The target was a putative structural protein from Oliverunavirus, or possibly one domain of it: MSKALEIEGLEYQKKKALEEIAFSERVAVLLRNPDFQKIIMQEYIIDAAANFVASSGDPLLTKEQREDALAMAQAPGHLKRWLQITQTKADNLRDRLPEIDEEIEHLRAETEEDGE

The starting binder was a nanobody, numbered here sequentially rather than by an antibody scheme: QVQLQESGGGLVQAGGSLRLSCAASGNTFSTNIMGWYRQAPGKEREFVAAITSGGRADYADSVKGRFTISRDNAKNTVYLQMNSLKPEDTAVYYCASLLGGYWGQGTQVTVSS

The two are predicted to dock like this:
């Protein structure tokens, strides 16, 4: 593979990483908002989920209704996990940016030494 | 469940300093975003500072340059160093686990003129 194609591939990889990082920063702005913390992180993810779990054990409901209540109780957990993933993924990408930059610099220096 | 316990609040003169601590229990501290919020009587709770798992910090404009958030993942603890305190900093300060949705009970900070 030519060094020019390798550099182009790394620059594309860096561009995608920066886009993911920027998205995660927008999510972090939401997470810092006090109303988001109260309404979503506490009232929905914790409190509402607990109420749905209680409904999933209600003997006056049908089996299907209890199973639906349990699914409703689990949905907040999936949102919480997705929010966590957006932040962890971005942290990992941030750690890799210097490595990508060093590789690009190395390949460019090799191209100059080879006289193009 | 995660439990958060704040400490370090108290009464201090304007211009003084305090260091708040928040000890977290549970197994997800090191991957979480930790934050400090405050609420003065009769006002809505407001954001003060947050720190990511990797140590990147962000601050409300009203506290930039005066407050520093830090974390010690080995101790599951987050700190808020508050310098150059003003009477308008008087509030109950809450620690929060932003990805967990958990809050501490709060610690009172009172800044007298």
């Amino acid at each position: 593979m030519s060094k020019a194609l390798e550099i182009e591939g790394l620059e594309y990889q860096k561009k995608k990483a920066l886009e993911e990082i920027a998205f995660s920063e927008r999510v972090a702005v939401l997470l810092r908002n006090p109303d988001f913390q109260k309404i979503i992180m506490q009232e929905y993810i914790i409190d509402a989920a607990a109420n749905f779990v209680a409904s999933s054990g209600d003997p006056l409901l049908t089996k299907e209704q209890r199973e639906d209540a349990l699914a409703m109780a689990q949905a907040p957990g999936h949102l919480k996990r997705w929010l966590q993933i957006t932040q962890t993924k971005a942290d990992n990408l941030r750690d890799r940016l210097p490595e990508i930059d060093e590789e690009i610099e190395h390949l460019r220096a090799e191209t100059e030494e080879d006289g193009e | 469940q995660v439990q958060l316990q704040e400490s370090g609040g108290g009464l201090v003169q304007a211009g003084g300093s305090l260091r708040l601590s928040c000890a977290a229990s549970g197994n997800t501290f090191s991957t979480n975003i930790m934050g400090w919020y405050r609420q003065a009587p009769g006002k809505e709770r407001e954001f003060v500072a947050a720190i990511t798992s990797g140590g990147r910090a962000d601050y409300a404009d009203s506290v930039k340059g005066r407050f520093t958030i830090s974390r010690d993942n080995a101790k599951n603890t987050v700190y808020l160093q508050m310098n150059s305190l003003k009477p308008e900093d008087t509030a109950v300060y809450y620690c929060a686990s932003l990805l967990g949705g958990y809050w501490g009970q709060g610690t009172q900070v009172t800044v007298s003129s």

The site was helical. At one end, the target's Arg32 lay against the binder's framework residues Tyr37 and Phe47 and formed a salt bridge with Asp58 of CDR2. In CDR3, Leu98 met the target's Leu31, Arg32 and Gln37, while Leu99 reached Leu31, Leu83, Gln84 and Gln87. At the other end, the binder's CDR2 faced the target's Asp91, Arg94 and Asp95.

All structures and binding effects below were computed, and none was tested experimentally. Each candidate was built from, and compared with, the best design so far, called the template.

With G54Q, predicted association with the target improved. Gly54 in CDR2 had only grazed the target's Asp91, whereas glutamine lay against it and hydrogen-bonded to Asp95. A long amide can donate hydrogen bonds to carboxylates, which probably outweighed the loss of the bond from the binder's Ser53 to Asp91. This candidate became the template.

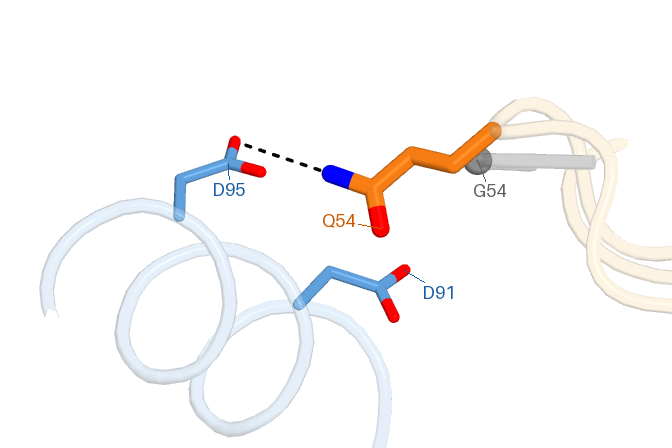
G54Q is shown beside Asp91 and Asp95, with the old residue gray, the new side chain orange and target residues blue. The close-ups each come from a single predicted structure, whose polar contacts are dashed; the text counts only contacts that most of the models share.

The binder was next altered by I33V+L98F+G101D, and its predicted grip loosened greatly. No reliable binding geometry emerged. In the template, Ile33 of CDR1 had touched the target's Gln87, Leu98 had rested against Arg32 and Gln37, and Gly101 of CDR3 had skimmed the surface around Met41. Added bulk in CDR3 may have been hard to accommodate, but the mutations were not separated.

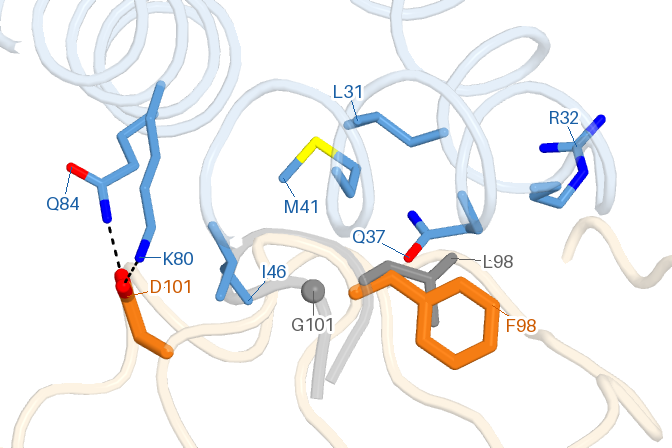
L98F and G101D are shown near the target's Leu31, Arg32, Gln37 and Met41.

D58S+L98T+L99P made the binder far weaker than the template in the prediction, again without a dependable placement. It removed the charge paired with the target's Arg32 and both CDR3 leucines. Threonine offers less nonpolar surface and proline restricts the backbone, so the loop may have fitted poorly.

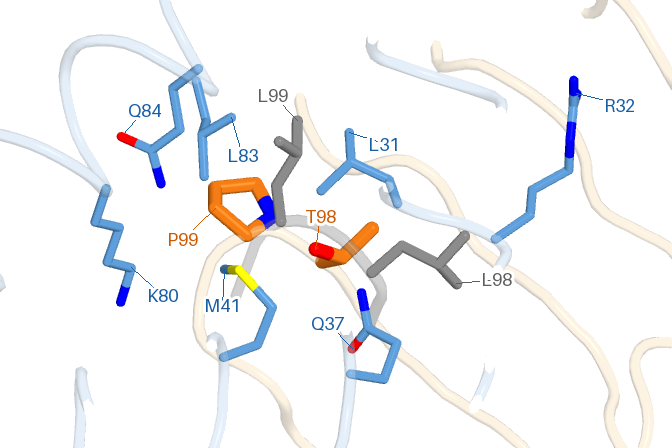
L98T and L99P are laid onto the template's pose near the target's Leu31, Gln37, Leu83 and Gln84.

With G100Q, the binder was expected to grip about as well as before. Gly100 in CDR3 had hardly reached the target's Ile46 and Lys80. Glutamine hydrogen-bonded to Lys80, and the binder's Leu98 gained contact with Leu31. A bond between flexible side chains may merely replace bonds to water, and glycine was kept.

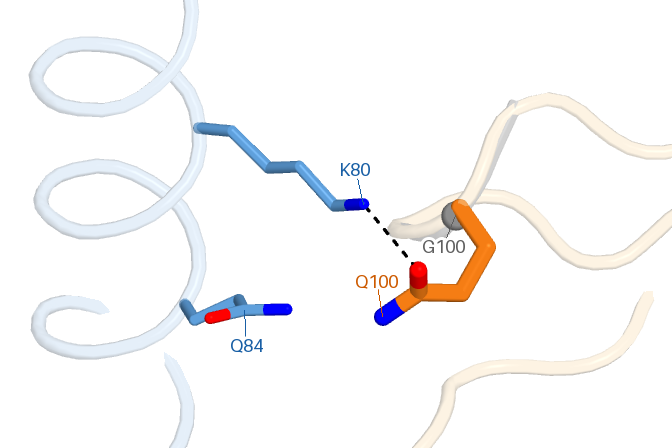
G100Q is shown with the target's Lys80 and Gln84.

On computation, R56Y seemed to help binding. Arg56 in CDR2 had formed a salt bridge with the target's Asp91, but also sat close to the like-charged Arg94. Tyrosine lay against both and hydrogen-bonded to the side chain and backbone of Asp95. The binder's Thr52 also gained packing and a hydrogen bond with Asp91, and Gln54 bonded to Asn92. A neutral ring with a hydroxyl apparently suited this mixed-charge patch better than a cation. The template now carried G54Q+R56Y.

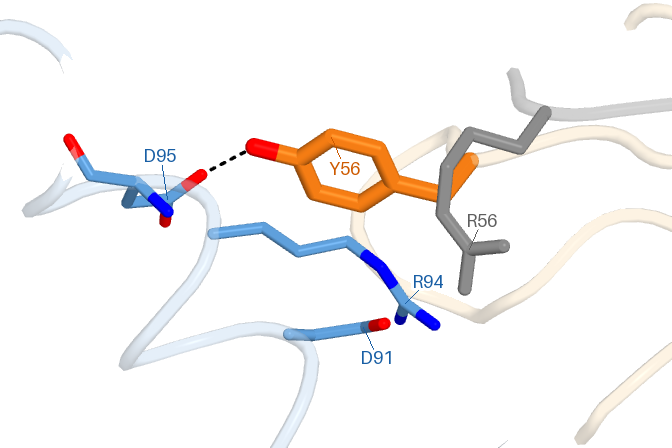
R56Y is shown with the target's Asp91, Arg94 and Asp95.

With L98I, modeled association held steady. Isoleucine traded leucine's contacts with the target's Arg32 and Gln37 for contact with Leu31, while preserving the backbone hydrogen bond to Gln37. The two nonpolar isomers seemed interchangeable here, and the template was unchanged.

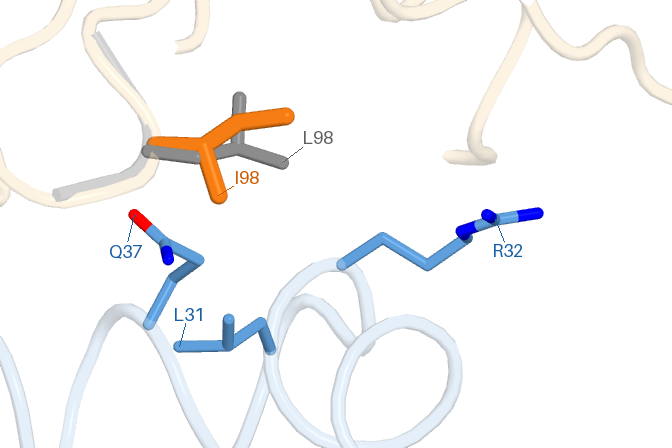
L98I is shown with the target's Leu31, Arg32 and Gln37.

After L98P+L99I+G101S, the computed grip was much looser. Pro98 kept the backbone bond to the target's Gln37 but lost the packing against Arg32 and Gln37. Ile99 kept leucine's partners, and Ser101 touched Met41. Elsewhere in the binder, Tyr102 left the target's Ile46, while Thr31 and Tyr37 gained hydrogen bonds. These mixed changes did not readily explain so large a drop.

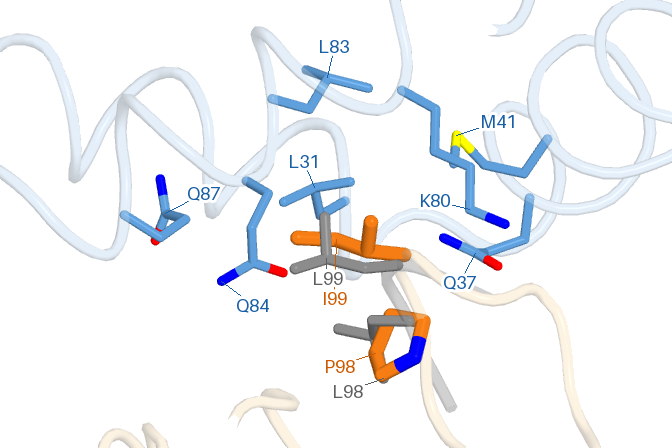
L98P and L99I are shown near the target's Leu31, Gln37, Leu83 and Gln84.

T52H+L98T+G101E was predicted to leave the binder far less potent, with no trustworthy arrangement on the target. It replaced the CDR2 threonine bonded to the target's Asp91, shortened the side chain at 98, and put an acid where glycine had fitted. Like the earlier combinations changing both 98 and 101, it could not distinguish their effects.

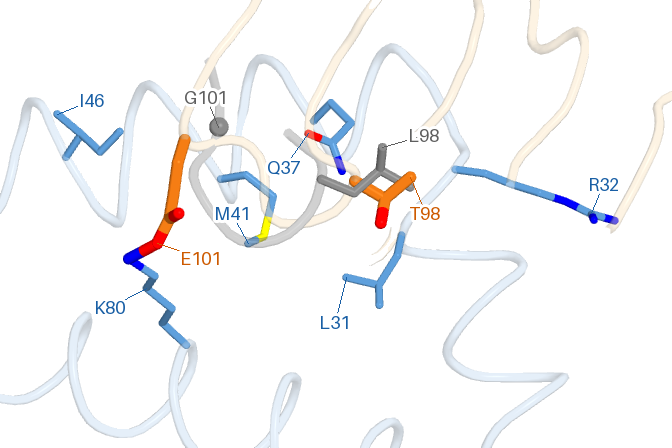
L98T and G101E are shown near the target's Leu31, Arg32, Gln37 and Met41.

With Y56F+D58L+L98K, the binder gripped far worse in the model, and its position was uncertain. Phenylalanine lacked the hydroxyl available for bonding to the target's Asp95, leucine could not pair with Arg32, and lysine introduced a positive charge where Leu98 had touched that arginine. Any of these could have contributed.

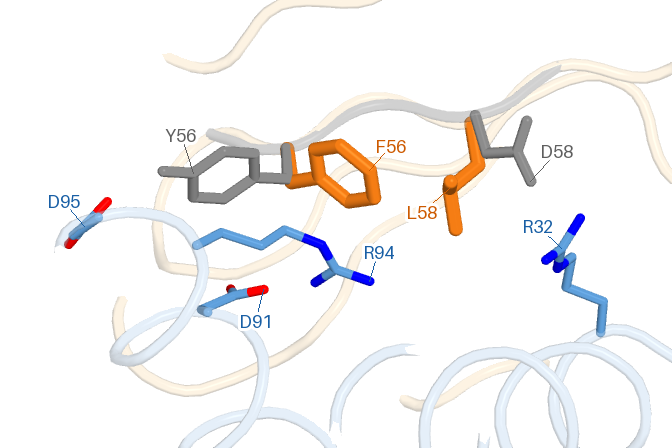
Y56F and D58L are laid onto the template's pose beside the target's Arg32, Asp91, Arg94 and Asp95.

T52R+Q54H+Y102M appeared to hurt predicted binding. Arg52 gave up threonine's bond to the target's Asp91, bonded to Gln87 instead, and pressed against the like-charged Arg94. His54 kept a bond to Asp95 but not Asn92, and Met102 in CDR3 lost tyrosine's contact with Ile46. The binder's Tyr56 also lost its packing and its bond to the Asp95 side chain, suggesting that the CDR2 residues depended on one another for fit.

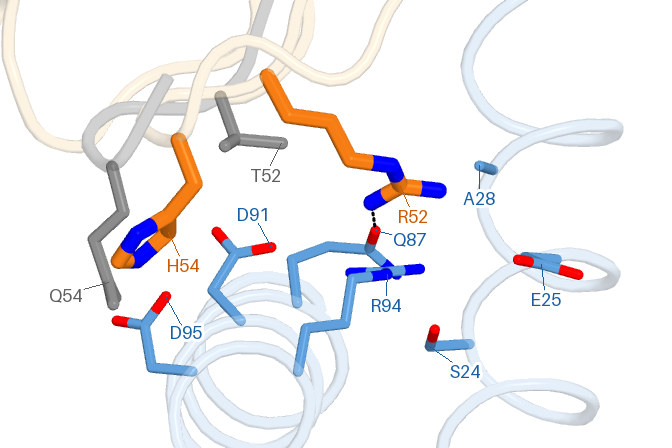
T52R and Q54H are shown near the target's Gln87, Asp91, Arg94 and Asp95.

With T52H+Q54K+L98R, computed association deteriorated. His52 retained threonine's contacts with the target's Asp91, and Lys54 exchanged glutamine's hydrogen bonds for a salt bridge to Asp95. Arg98 kept the backbone bond to Gln37 and lay against Leu31 and Arg32. Placing a cation beside that arginine was a possible cost, although the contacts did not settle the cause.

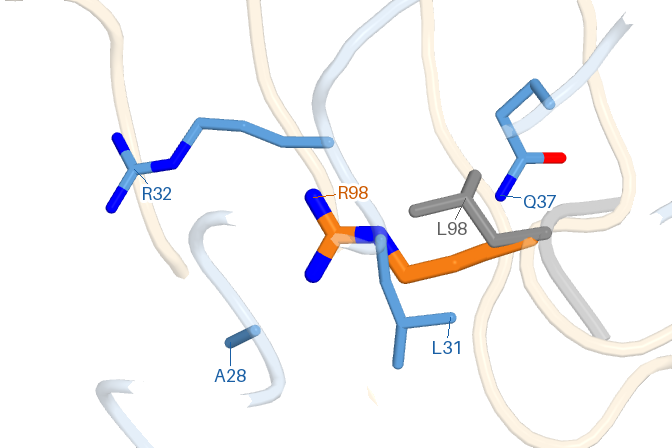
L98R is shown with the target's Ala28, Leu31, Arg32 and Gln37.

The binder was then altered by N32D+L98I+Y102H, and its predicted grip tightened. Neither asparagine nor aspartate at position 32 in CDR1 made lasting contact with the target. Ile98 again shifted to the target's Leu31, His102 only brushed Gln42 and Ile46, and the binder's Leu99 lost contact with Leu31 and Leu83. The contacts did not explain the gain. L98I alone had been neutral, so the other mutations or the combination presumably mattered. All three entered the template.

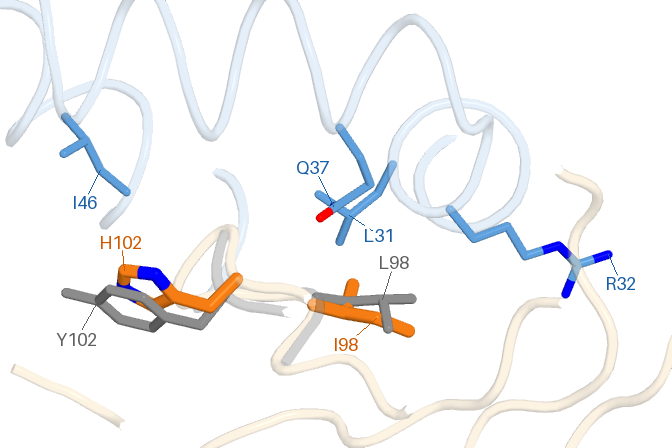
L98I and Y102H are shown with the target's Leu31, Arg32, Gln37 and Ile46.

D58V was expected to make the binder much less potent, and no credible complex was obtained. This single mutation replaced the salt-bridge partner of the target's Arg32 with a branched hydrocarbon. Valine may have shielded the arginine from water while offering no polar group in return.

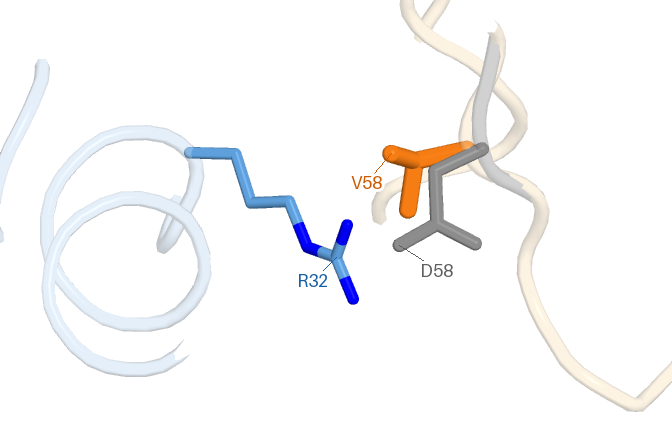
D58V is laid onto the template's pose beside the target's Arg32.

With Q54R, the modeled grip stayed about the same. Arginine preserved the contact with the target's Asp91 and the hydrogen bond to Asn92, and turned the bond with Asp95 into a salt bridge. Reach and hydrogen-bond donation therefore seemed more useful than charge, and glutamine stayed.

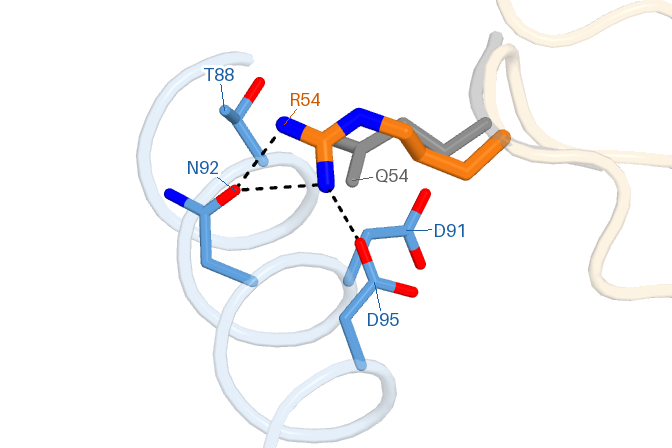
Q54R is shown with the target's Thr88, Asp91, Asn92 and Asp95.

D58S on its own looked neutral for predicted binding. Serine replaced the salt bridge to the target's Arg32 with a hydrogen bond, so a negative charge was apparently dispensable. This also cast suspicion on the CDR3 mutations in D58S+L98T+L99P, although that candidate had a different template. Aspartate was retained.

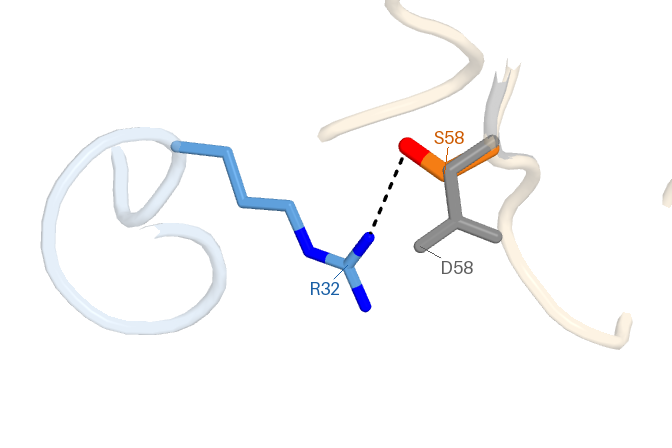
D58S is shown beside the target's Arg32.

With D58E, computed association again held. The longer acid lost the salt bridge to the target's Arg32 and approached the like-charged Glu25, yet paid no evident penalty. Taken with serine and valine, this suggested that position 58 needed polarity more than a particular bond. The template was left as it was.

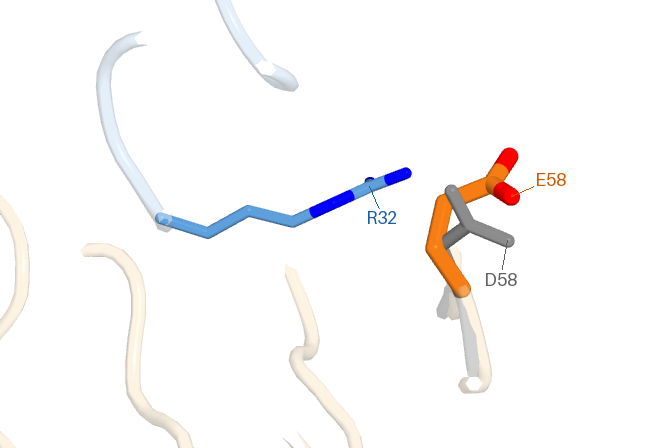
D58E is shown beside the target's Arg32.

The best design carried N32D+G54Q+R56Y+L98I+Y102H and was predicted to bind far better than the starting nanobody, with a confidently modeled interface: QVQLQESGGGLVQAGGSLRLSCAASGNTFSTDIMGWYRQAPGKEREFVAAITSQGYADYADSVKGRFTISRDNAKNTVYLQMNSLKPEDTAVYYCASILGGHWGQGTQVTVSS

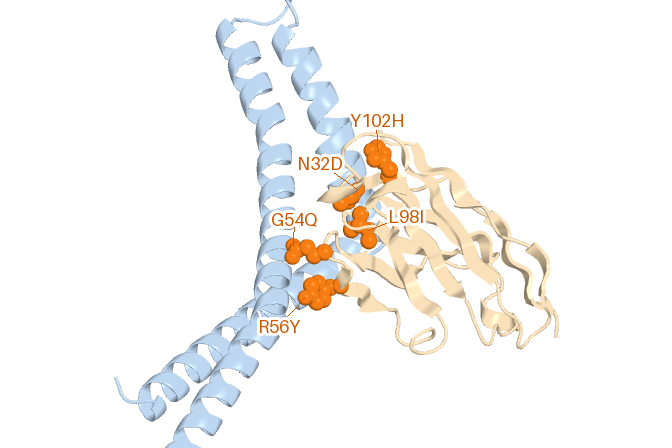
The final complex is shown with the target pale blue, the binder pale orange and the side chains that differ from the start as orange spheres.

Against this target, the predictions favored a CDR2 that met Asp91, Asn92, Arg94 and Asp95 with hydrogen bonds and close packing. That meant threonine at binder position 52, a long donor such as glutamine or arginine at 54, and tyrosine rather than arginine at 56. Around the target's Arg32, the final model retained the binder's Tyr37 and Phe47, while position 58 accepted aspartate, serine or glutamate but not valine.

In CDR3, the predictions favored leucine or isoleucine at 98, near the target's Leu31 and backbone-bonded to Gln37. Leu99 stayed against the target's Gln84, and Gly101 made a backbone bond to Gln42. The binder's Ile33 and Trp103 completed the interface at Gln87 and Gln37, while Asp32 and His102 were supported only as part of a combination. The choices to avoid were a nonpolar residue at 58 and, more tentatively because they were tried only in groups, cations beside the target's arginines, proline at 98 or 99, and replacements for Gly101.